Scientist: The target is citrate lyase acyl carrier protein, with this sequence: MEIKKPALAGTLESSDCIVSVEPSMDNTIEINLTSTVKKQFGNEIIKVAKETLKNLGVNSVVMEINDKGALNCVIEARIEAAVCRASEINEFDWGNYKCQD

The starting minibinder is: GPSYYSLSISKIIAKVAEEYPDKMEELIDRAAKKTGSKKAYKLFKKAFDEGPEALAKLVMKALANGPPADKKFGALLFRMIVFFAAQQ

Predicted structure:
């Protein structure tokens, strides 16, 4: 998927996150994380975000994640929503979905 | 239309179930097909039939402390709901 415009999804409530995305000028993936649990789970959050972008076929993005202790499935959902809106895509193929932990 | 992407998790679930009940039933059926869990399907379908608030409560409970099959079903359903809501 191609990031065509800025978009965001999420809230700053406990156990949630806000994800924002915008086009990369350098054709790179940049992920900037702020999290209340960054010291303990920051590497896992980045891994989940990278895996979600890979599954969406996104190779070029600037992403900001502001996490308040979200579960992995919440982080995935907010990334998918933000990317969907930024890419102007109306359908997603769930045919190859793998259940994560 | 309303700004679904800025709603909390439970509010998104309840609002989609209330405003788009036919779509929510479709998403529950798709989650059943993808996970293959007949037990989780019956549980989530029952909550859907009870109403938007019951469905939202079940999804949140399944994600937090559900058995593995219910957690997997709830996680997939939640991702589908949020993806649909982002398009509205």
């Amino acid at each position: 998927m191609e990031i065509k415009k800025p978009a965001l999804a999420g809230t700053l409530e406990s156990s949630d996150c806000i994800v924002s995305v915008e086009p990369s000028m350098d054709n790179t993936i940049e992920i900037n994380l702020t999290s209340t649990v960054k010291k303990q789970f920051g590497n896992e959050i980045i891994k989940v975000a990278k895996e979600t972008l890979k599954n969406l076929g996104v190779n070029s993005v600037v992403m900001e994640i502001n996490d308040k202790g979200a579960l992995n499935c919440v982080i995935e959902a907010r990334i998918e929503a933000a990317v969907c809106r930024a890419s102007e895509i109306n359908e997603f193929d769930w045919g190859n979905y793998k259940c994560q932990d | 239309g309303p700004s679904y992407y800025s709603l909390s998790i439970s509010k998104i679930i309840a609002k989609v179930a209330e405003e788009y009940p036919d779509k929510m039933e479709e998403l529950i059926d798709r989650a059943a097909k993808k996970t293959g869990s007949k037990k989780a399907y019956k549980l989530f379908k029952k909550a859907f039939d009870e109403g938007p608030e019951a469905l939202a409560k079940l999804v949140m409970k399944a994600l937090a402390n559900g058995p593995p099959a219910d957690k997997k079903f709830g996680a997939l359903l939640f991702r589908m709901i949020v993806f649909f809501a982002a398009q509205q």

All structures and binding outcomes here are computer predictions, not measurements.

What does the binder edit p.Lys71Arg do?

Colleague: Computed binding stays about level. Lys71, in the binder's fifth helix, only grazes target Asp101, and arginine finds no steady partner. The edit is not kept.

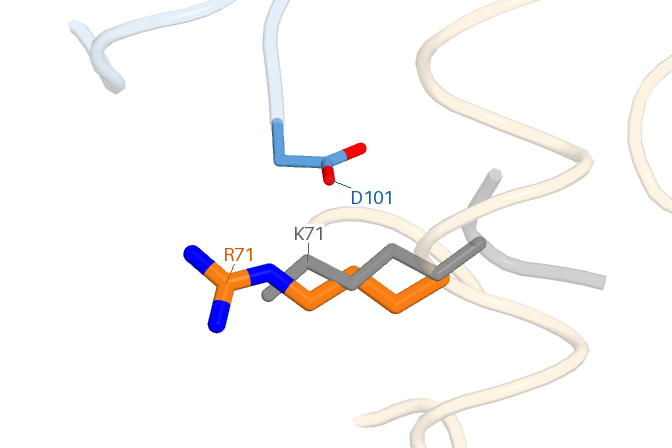
The p.Lys71Arg edit beside target Asp101, with the old side chain gray, the new one orange and the target blue. Dashes in these pictures mark polar contacts in a single prediction; the text follows the consensus of the predictions, so the two can differ.

Scientist: And next door, p.Lys72Gly?

Colleague: Computed binding hardly moves. Lys72 just brushes target Cys99, so glycine probably removes little that matters. The parent sequence, our best so far, stays as it is.

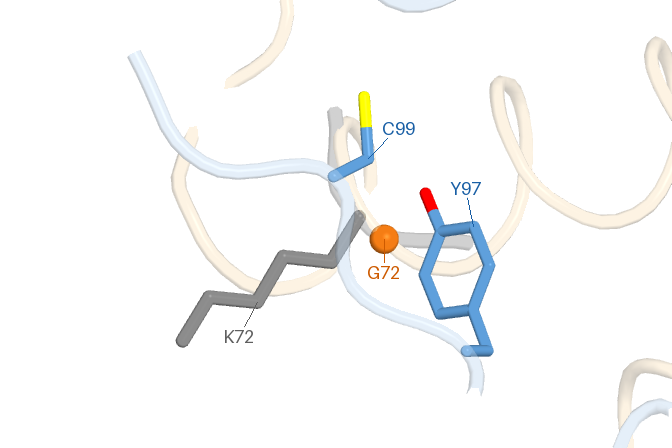
The p.Lys72Gly edit with target Tyr97 and Cys99.

Scientist: What about p.Val82Phe, further along that helix?

Colleague: Computed binding goes down. Val82 rests against target Ala77, and the variant has no reliable placement. An aromatic ring may be too bulky where the helices meet.

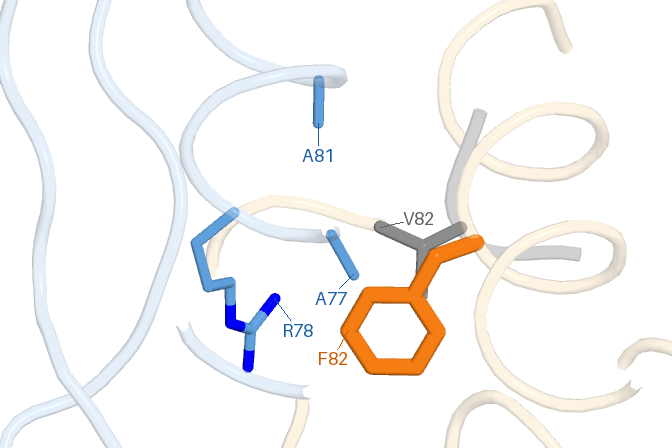
The p.Val82Phe edit with target Ala77, Arg78 and Ala81.

Scientist: How does p.Ile9Phe fare in the first helix?

Colleague: Computed binding goes down sharply. Ile9 sits against target Asp16 and Val74. Phenylalanine's contacts are uncertain, but its rigid ring may not fit a space that suits isoleucine.

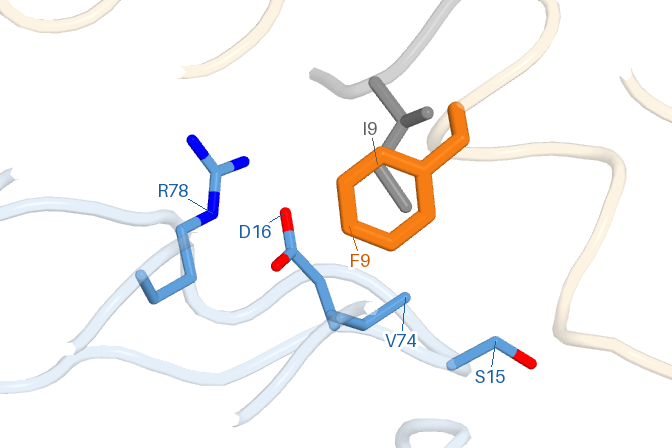
The p.Ile9Phe edit with target Ser15, Asp16, Val74 and Arg78.

Scientist: Back in the fifth helix, what about p.Phe78Tyr + p.Arg79Pro?

Colleague: Computed binding goes down a long way, leaving no dependable pose. In the parent sequence, Phe78 covers target Val74 and Ala77. Arg79 lies against target Ala77, Trp94 and Tyr97, hydrogen-bonding to that tyrosine and forming a salt bridge with target Glu80. Proline removes the charge and tends to break helices, while tyrosine may bury a hydroxyl, but their effects cannot be separated.

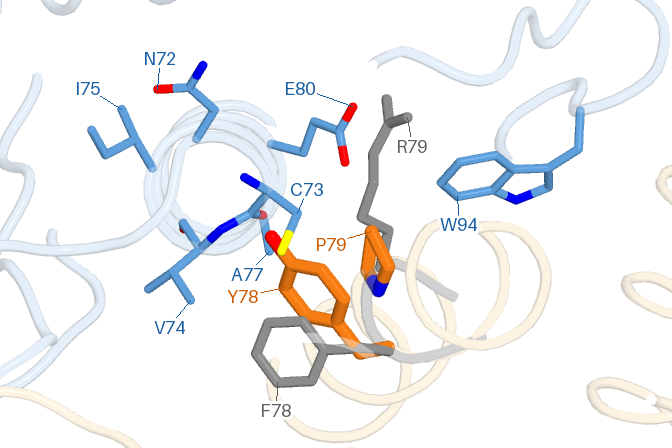
The p.Phe78Tyr + p.Arg79Pro variant laid onto the parent sequence's pose, with target Val74, Ala77, Glu80 and Trp94.

Scientist: And p.Arg79Phe alone?

Colleague: That sends computed binding down. The new arrangement is unclear, but phenylalanine can supply neither the salt bridge nor the side-chain hydrogen bond, which suggests arginine's polar end is useful.

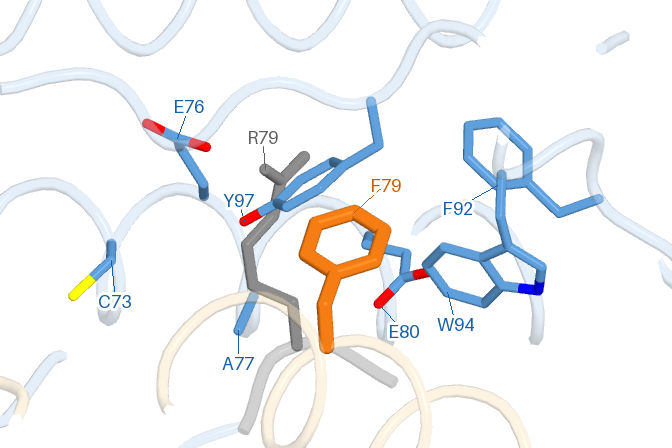
The p.Arg79Phe edit with target Ala77, Glu80, Trp94 and Tyr97.

Scientist: What happens with p.Lys34Phe + p.Leu76Glu?

Colleague: Computed binding goes down, and the docking is uncertain. Lys34, in the second helix, and Leu76, in the fifth, both lean on target Trp94, with Leu76 also reaching target Tyr97. Glutamate may be poorly suited to those rings, though either edit could be responsible.

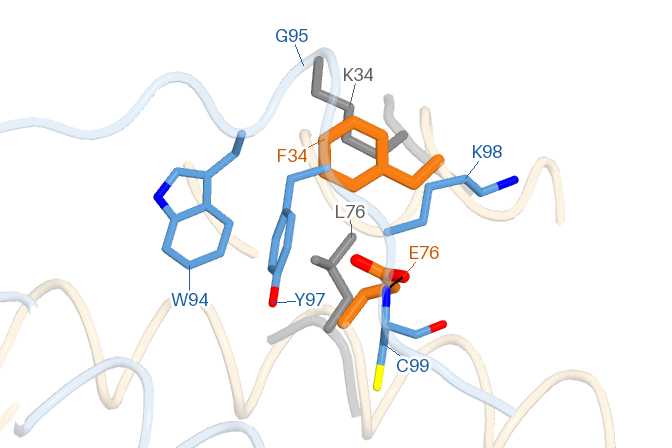
The p.Lys34Phe + p.Leu76Glu edits with target Trp94, Tyr97 and Cys99.

Scientist: What does p.Phe83Met do in the fifth helix?

Colleague: It leaves computed binding about the same. Phe83 meets target Cys84, Glu91, Phe92 and Trp94, and methionine trades the Glu91 contact for one with target Glu80. A ring seems dispensable here, but the parent sequence stands.

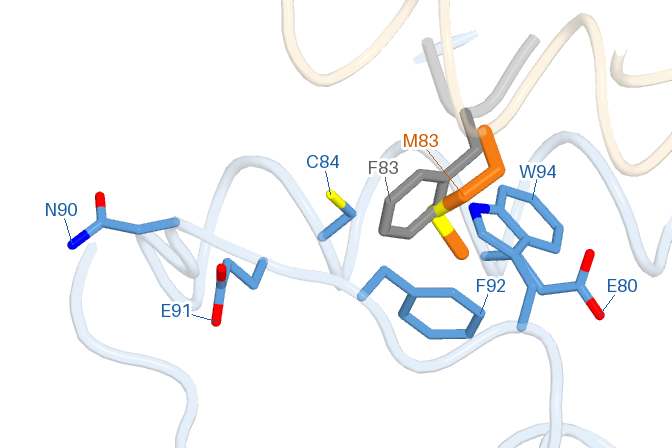
The p.Phe83Met edit with target Glu80, Cys84, Phe92 and Trp94.

Scientist: How about p.Ile9Ala?

Colleague: Computed binding goes down, with no trustworthy pose. Alanine is probably too short to replace isoleucine against target Asp16 and Val74. Together with the phenylalanine variant, this points to a preference for intermediate size.

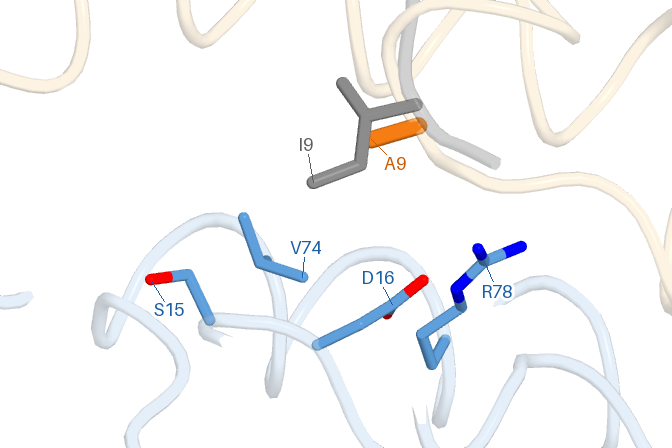
The p.Ile9Ala edit with target Ser15, Asp16, Val74 and Arg78.

Scientist: And p.Tyr5Glu, in the binder's opening loop?

Colleague: Computed binding holds roughly steady, and the edit is not kept. Tyr5 lies against target Leu8, Ala9 and Arg85 and shares a backbone hydrogen bond with target Gly10. Glutamate retains only the Leu8 contact, so the contacts don't explain this tolerance.

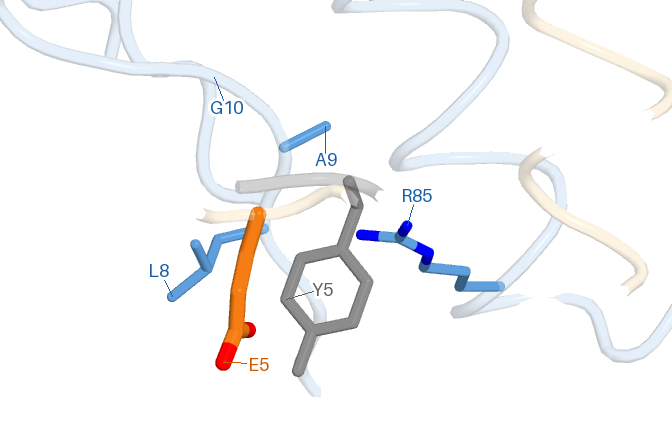
The p.Tyr5Glu edit with target Leu8, Ala9, Gly10 and Arg85.

Scientist: What about p.Tyr5Gln + p.Phe83His?

Colleague: Here computed binding goes down, and the new contacts cannot be assigned. Since binder position 5 tolerates glutamate, a polar histidine beside target Phe92 and Trp94 is a plausible cause, but neither edit is tested alone.

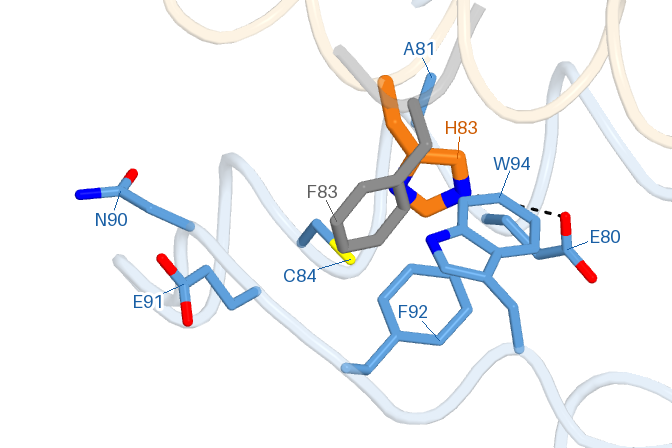
The p.Phe83His edit with target Cys84, Glu91, Phe92 and Trp94.

Scientist: Near the end of the fifth helix, what does p.Gln87Leu do?

Colleague: Computed binding goes up. Gln87 touches target Cys84 and Asn90 and hydrogen-bonds to the latter's backbone. Leucine gives up that bond but keeps both neighbours, suggesting that nonpolar packing is worth more here. This variant becomes the parent sequence.

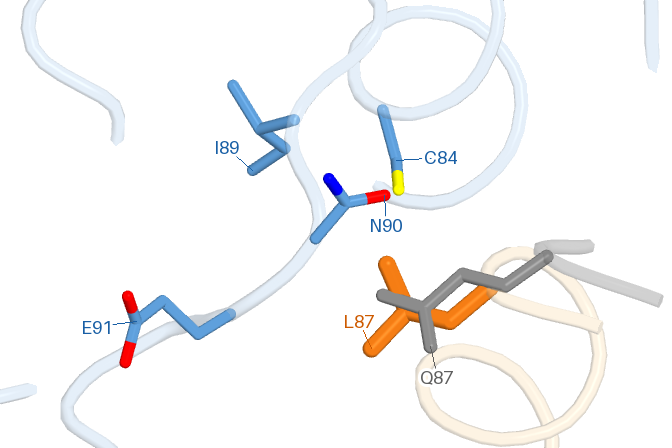
The p.Gln87Leu edit with target Cys84, Ile89, Asn90 and Glu91.

Scientist: And p.Phe83Val on that background?

Colleague: Computed binding goes up a great deal. Valine keeps phenylalanine's contacts with target Glu80, Phe92 and Trp94 but lets go of target Cys84. Binder Leu87 shifts from target Asn90 to Glu91, and binder Arg79 loses a salt bridge with target Glu76. These changes don't readily explain the gain, though a compact hydrophobic side chain may let the helix seat better. The edit is carried forward.

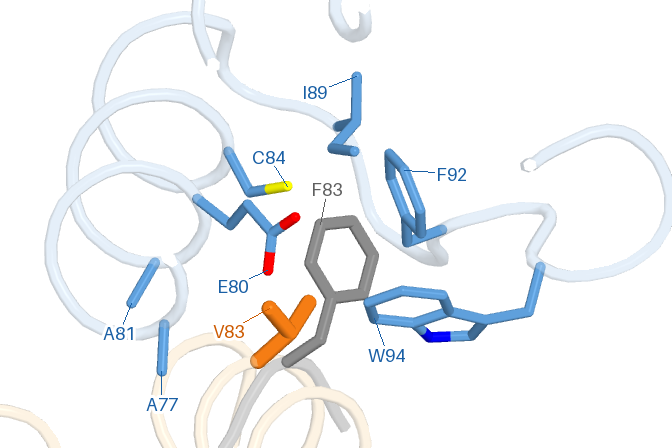
The p.Phe83Val edit with target Glu80, Cys84, Phe92 and Trp94.

Scientist: How does p.Arg30Ala + p.Val83Pro compare?

Colleague: Computed binding goes down steeply. In the second helix, alanine loses Arg30's contact with target Trp94. Proline still touches target Glu80 and Trp94 but no longer reaches Phe92, and it may distort the fifth helix. Either edit could contribute.

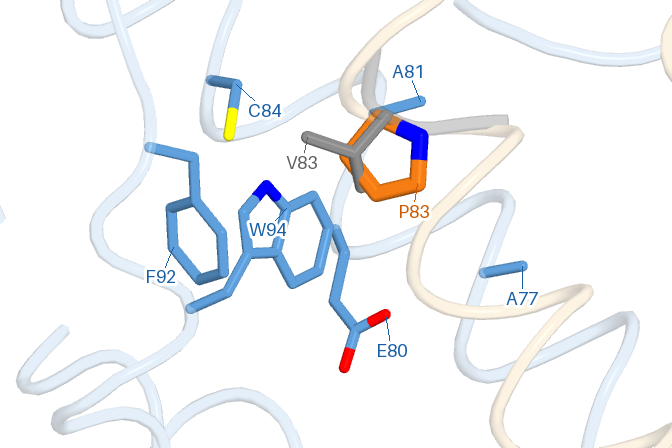
The p.Val83Pro edit with target Glu80, Phe92 and Trp94.

Scientist: What about p.Val83Lys?

Colleague: Computed binding goes far down, and no convincing pose emerges. Although target Glu80 is nearby, burying a charge beside target Phe92 and Trp94 is probably costly. Valine stays.

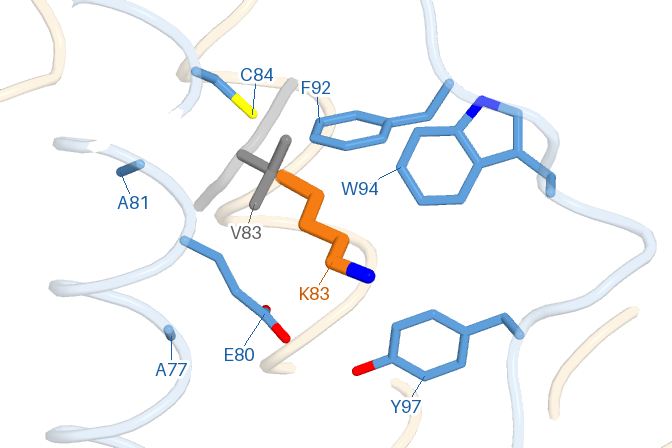
The p.Val83Lys edit with target Glu80, Phe92 and Trp94.

Scientist: In the same helix, what comes of p.Phe78Leu + p.Met80Lys?

Colleague: Computed binding is essentially unchanged. Phe78 now spans target Cys73, Val74 and Ala77, whereas leucine reaches only Val74. Lysine preserves Met80's contact with target Trp94, perhaps through its long hydrocarbon stem. Neither edit is kept from this variant.

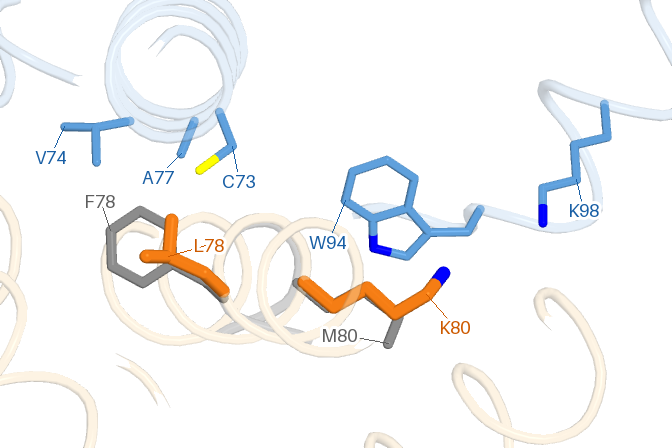
The p.Phe78Leu + p.Met80Lys edits with target Cys73, Val74, Ala77 and Trp94.

Scientist: And p.Leu63Ala + p.Phe78Leu?

Colleague: With that pair, computed binding goes up. Leu63, in the fourth helix, presses on target Cys73, while alanine only skims it and target Leu71. Leu78 holds target Cys73 and Val74 but loses Ala77. Elsewhere, binder Ala64 gains target Leu71, binder Arg79 gains target Cys73, and binder Ile9 exchanges target Asp16 for Arg78. Two smaller side chains may let the surfaces settle together, though neither edit can take the credit alone. Both enter the parent sequence.

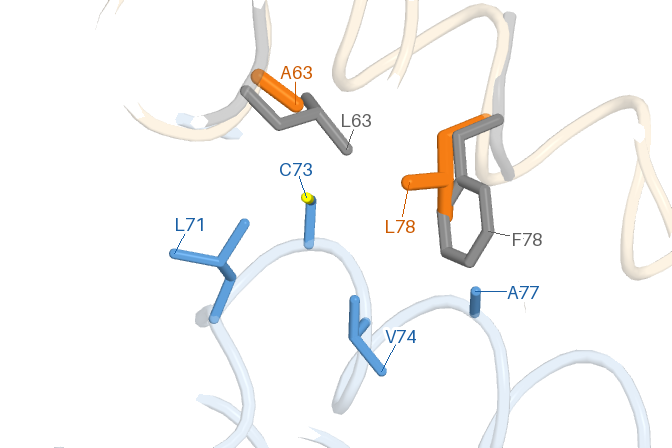
The p.Leu63Ala + p.Phe78Leu edits with target Leu71, Cys73, Val74 and Ala77.

Scientist: What does p.Ser6Gln do in the opening loop?

Colleague: Computed binding barely shifts. Ser6 lightly touches target Gly10 and Thr11, and glutamine lies against target Leu8 instead, with no evident benefit. Serine remains.

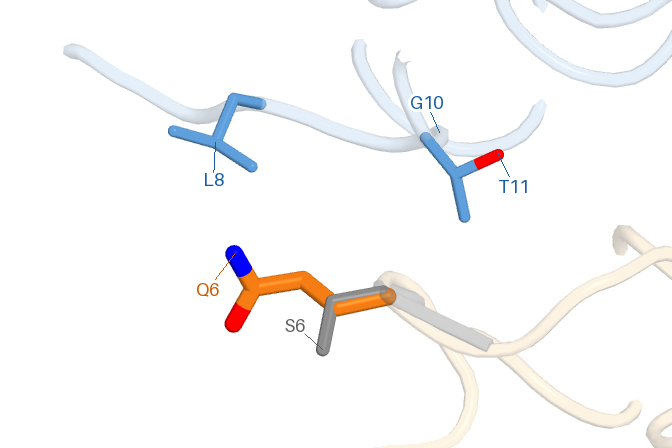
The p.Ser6Gln edit with target Leu8, Gly10 and Thr11.

Scientist: And p.Leu87Phe?

Colleague: Computed binding is much the same. Leu87 contacts target Cys84, Ile89 and Glu91, and phenylalanine adds target Asn90 and Phe92. There seems to be room for a ring but no reward for it, so leucine stays.

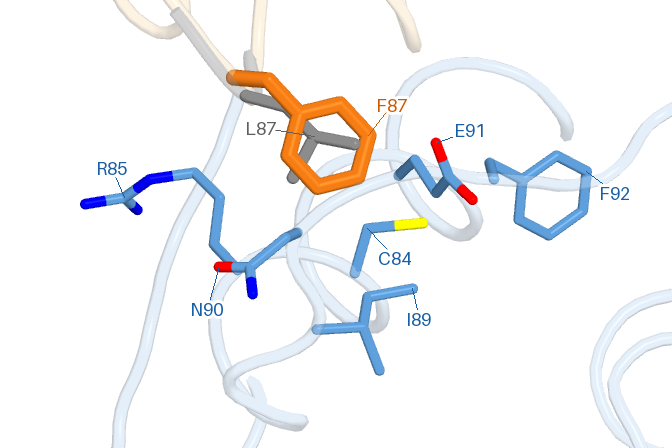
The p.Leu87Phe edit with target Cys84, Ile89, Asn90, Glu91 and Phe92.

Scientist: Which design comes out best overall?

Colleague: The one carrying p.Leu63Ala + p.Phe78Leu + p.Phe83Val + p.Gln87Leu. Its computed binding is far above the starting design's, and its interface is confidently predicted.

Its sequence is: GPSYYSLSISKIIAKVAEEYPDKMEELIDRAAKKTGSKKAYKLFKKAFDEGPEALAKLVMKAAANGPPADKKFGALLLRMIVVFAALQ

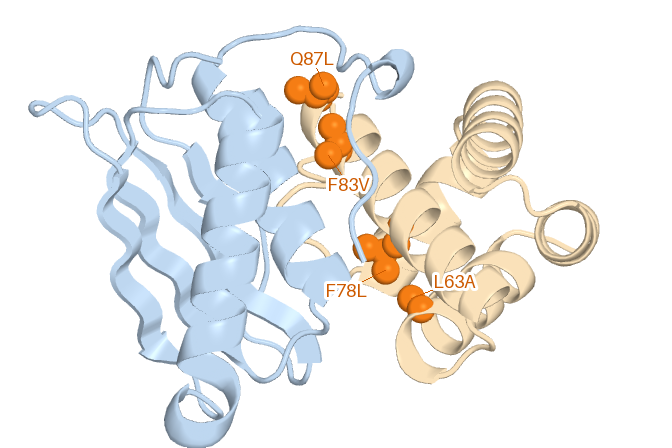
The whole final complex, with the target pale blue, the binder pale orange and the side chains that differ from the start as orange spheres.

Scientist: So what does this target want from a binder?

Colleague: The predictions favor a fifth helix with compact, nonpolar side chains. That means binder Val82 against target Ala77, binder Val83 against target Glu80, Phe92 and Trp94, and binder Leu78, paired with Ala63, over target Cys73 and Val74. Binder position 87, beside target Cys84 and Ile89, is roomier and accepts leucine or phenylalanine. The predictions also favor binder Arg79 for its salt bridge to target Glu80, and a medium-sized aliphatic Ile9 against target Val74 and Arg78. Binder positions 5, 6, 71 and 72 tolerate the single edits tried.

On the binder, they argue against phenylalanine at 9, 79 or 82, alanine at 9, and lysine at 83. Proline within the fifth helix, glutamate at 76 and histidine at 83 also look unfavorable, although that evidence comes only from paired edits.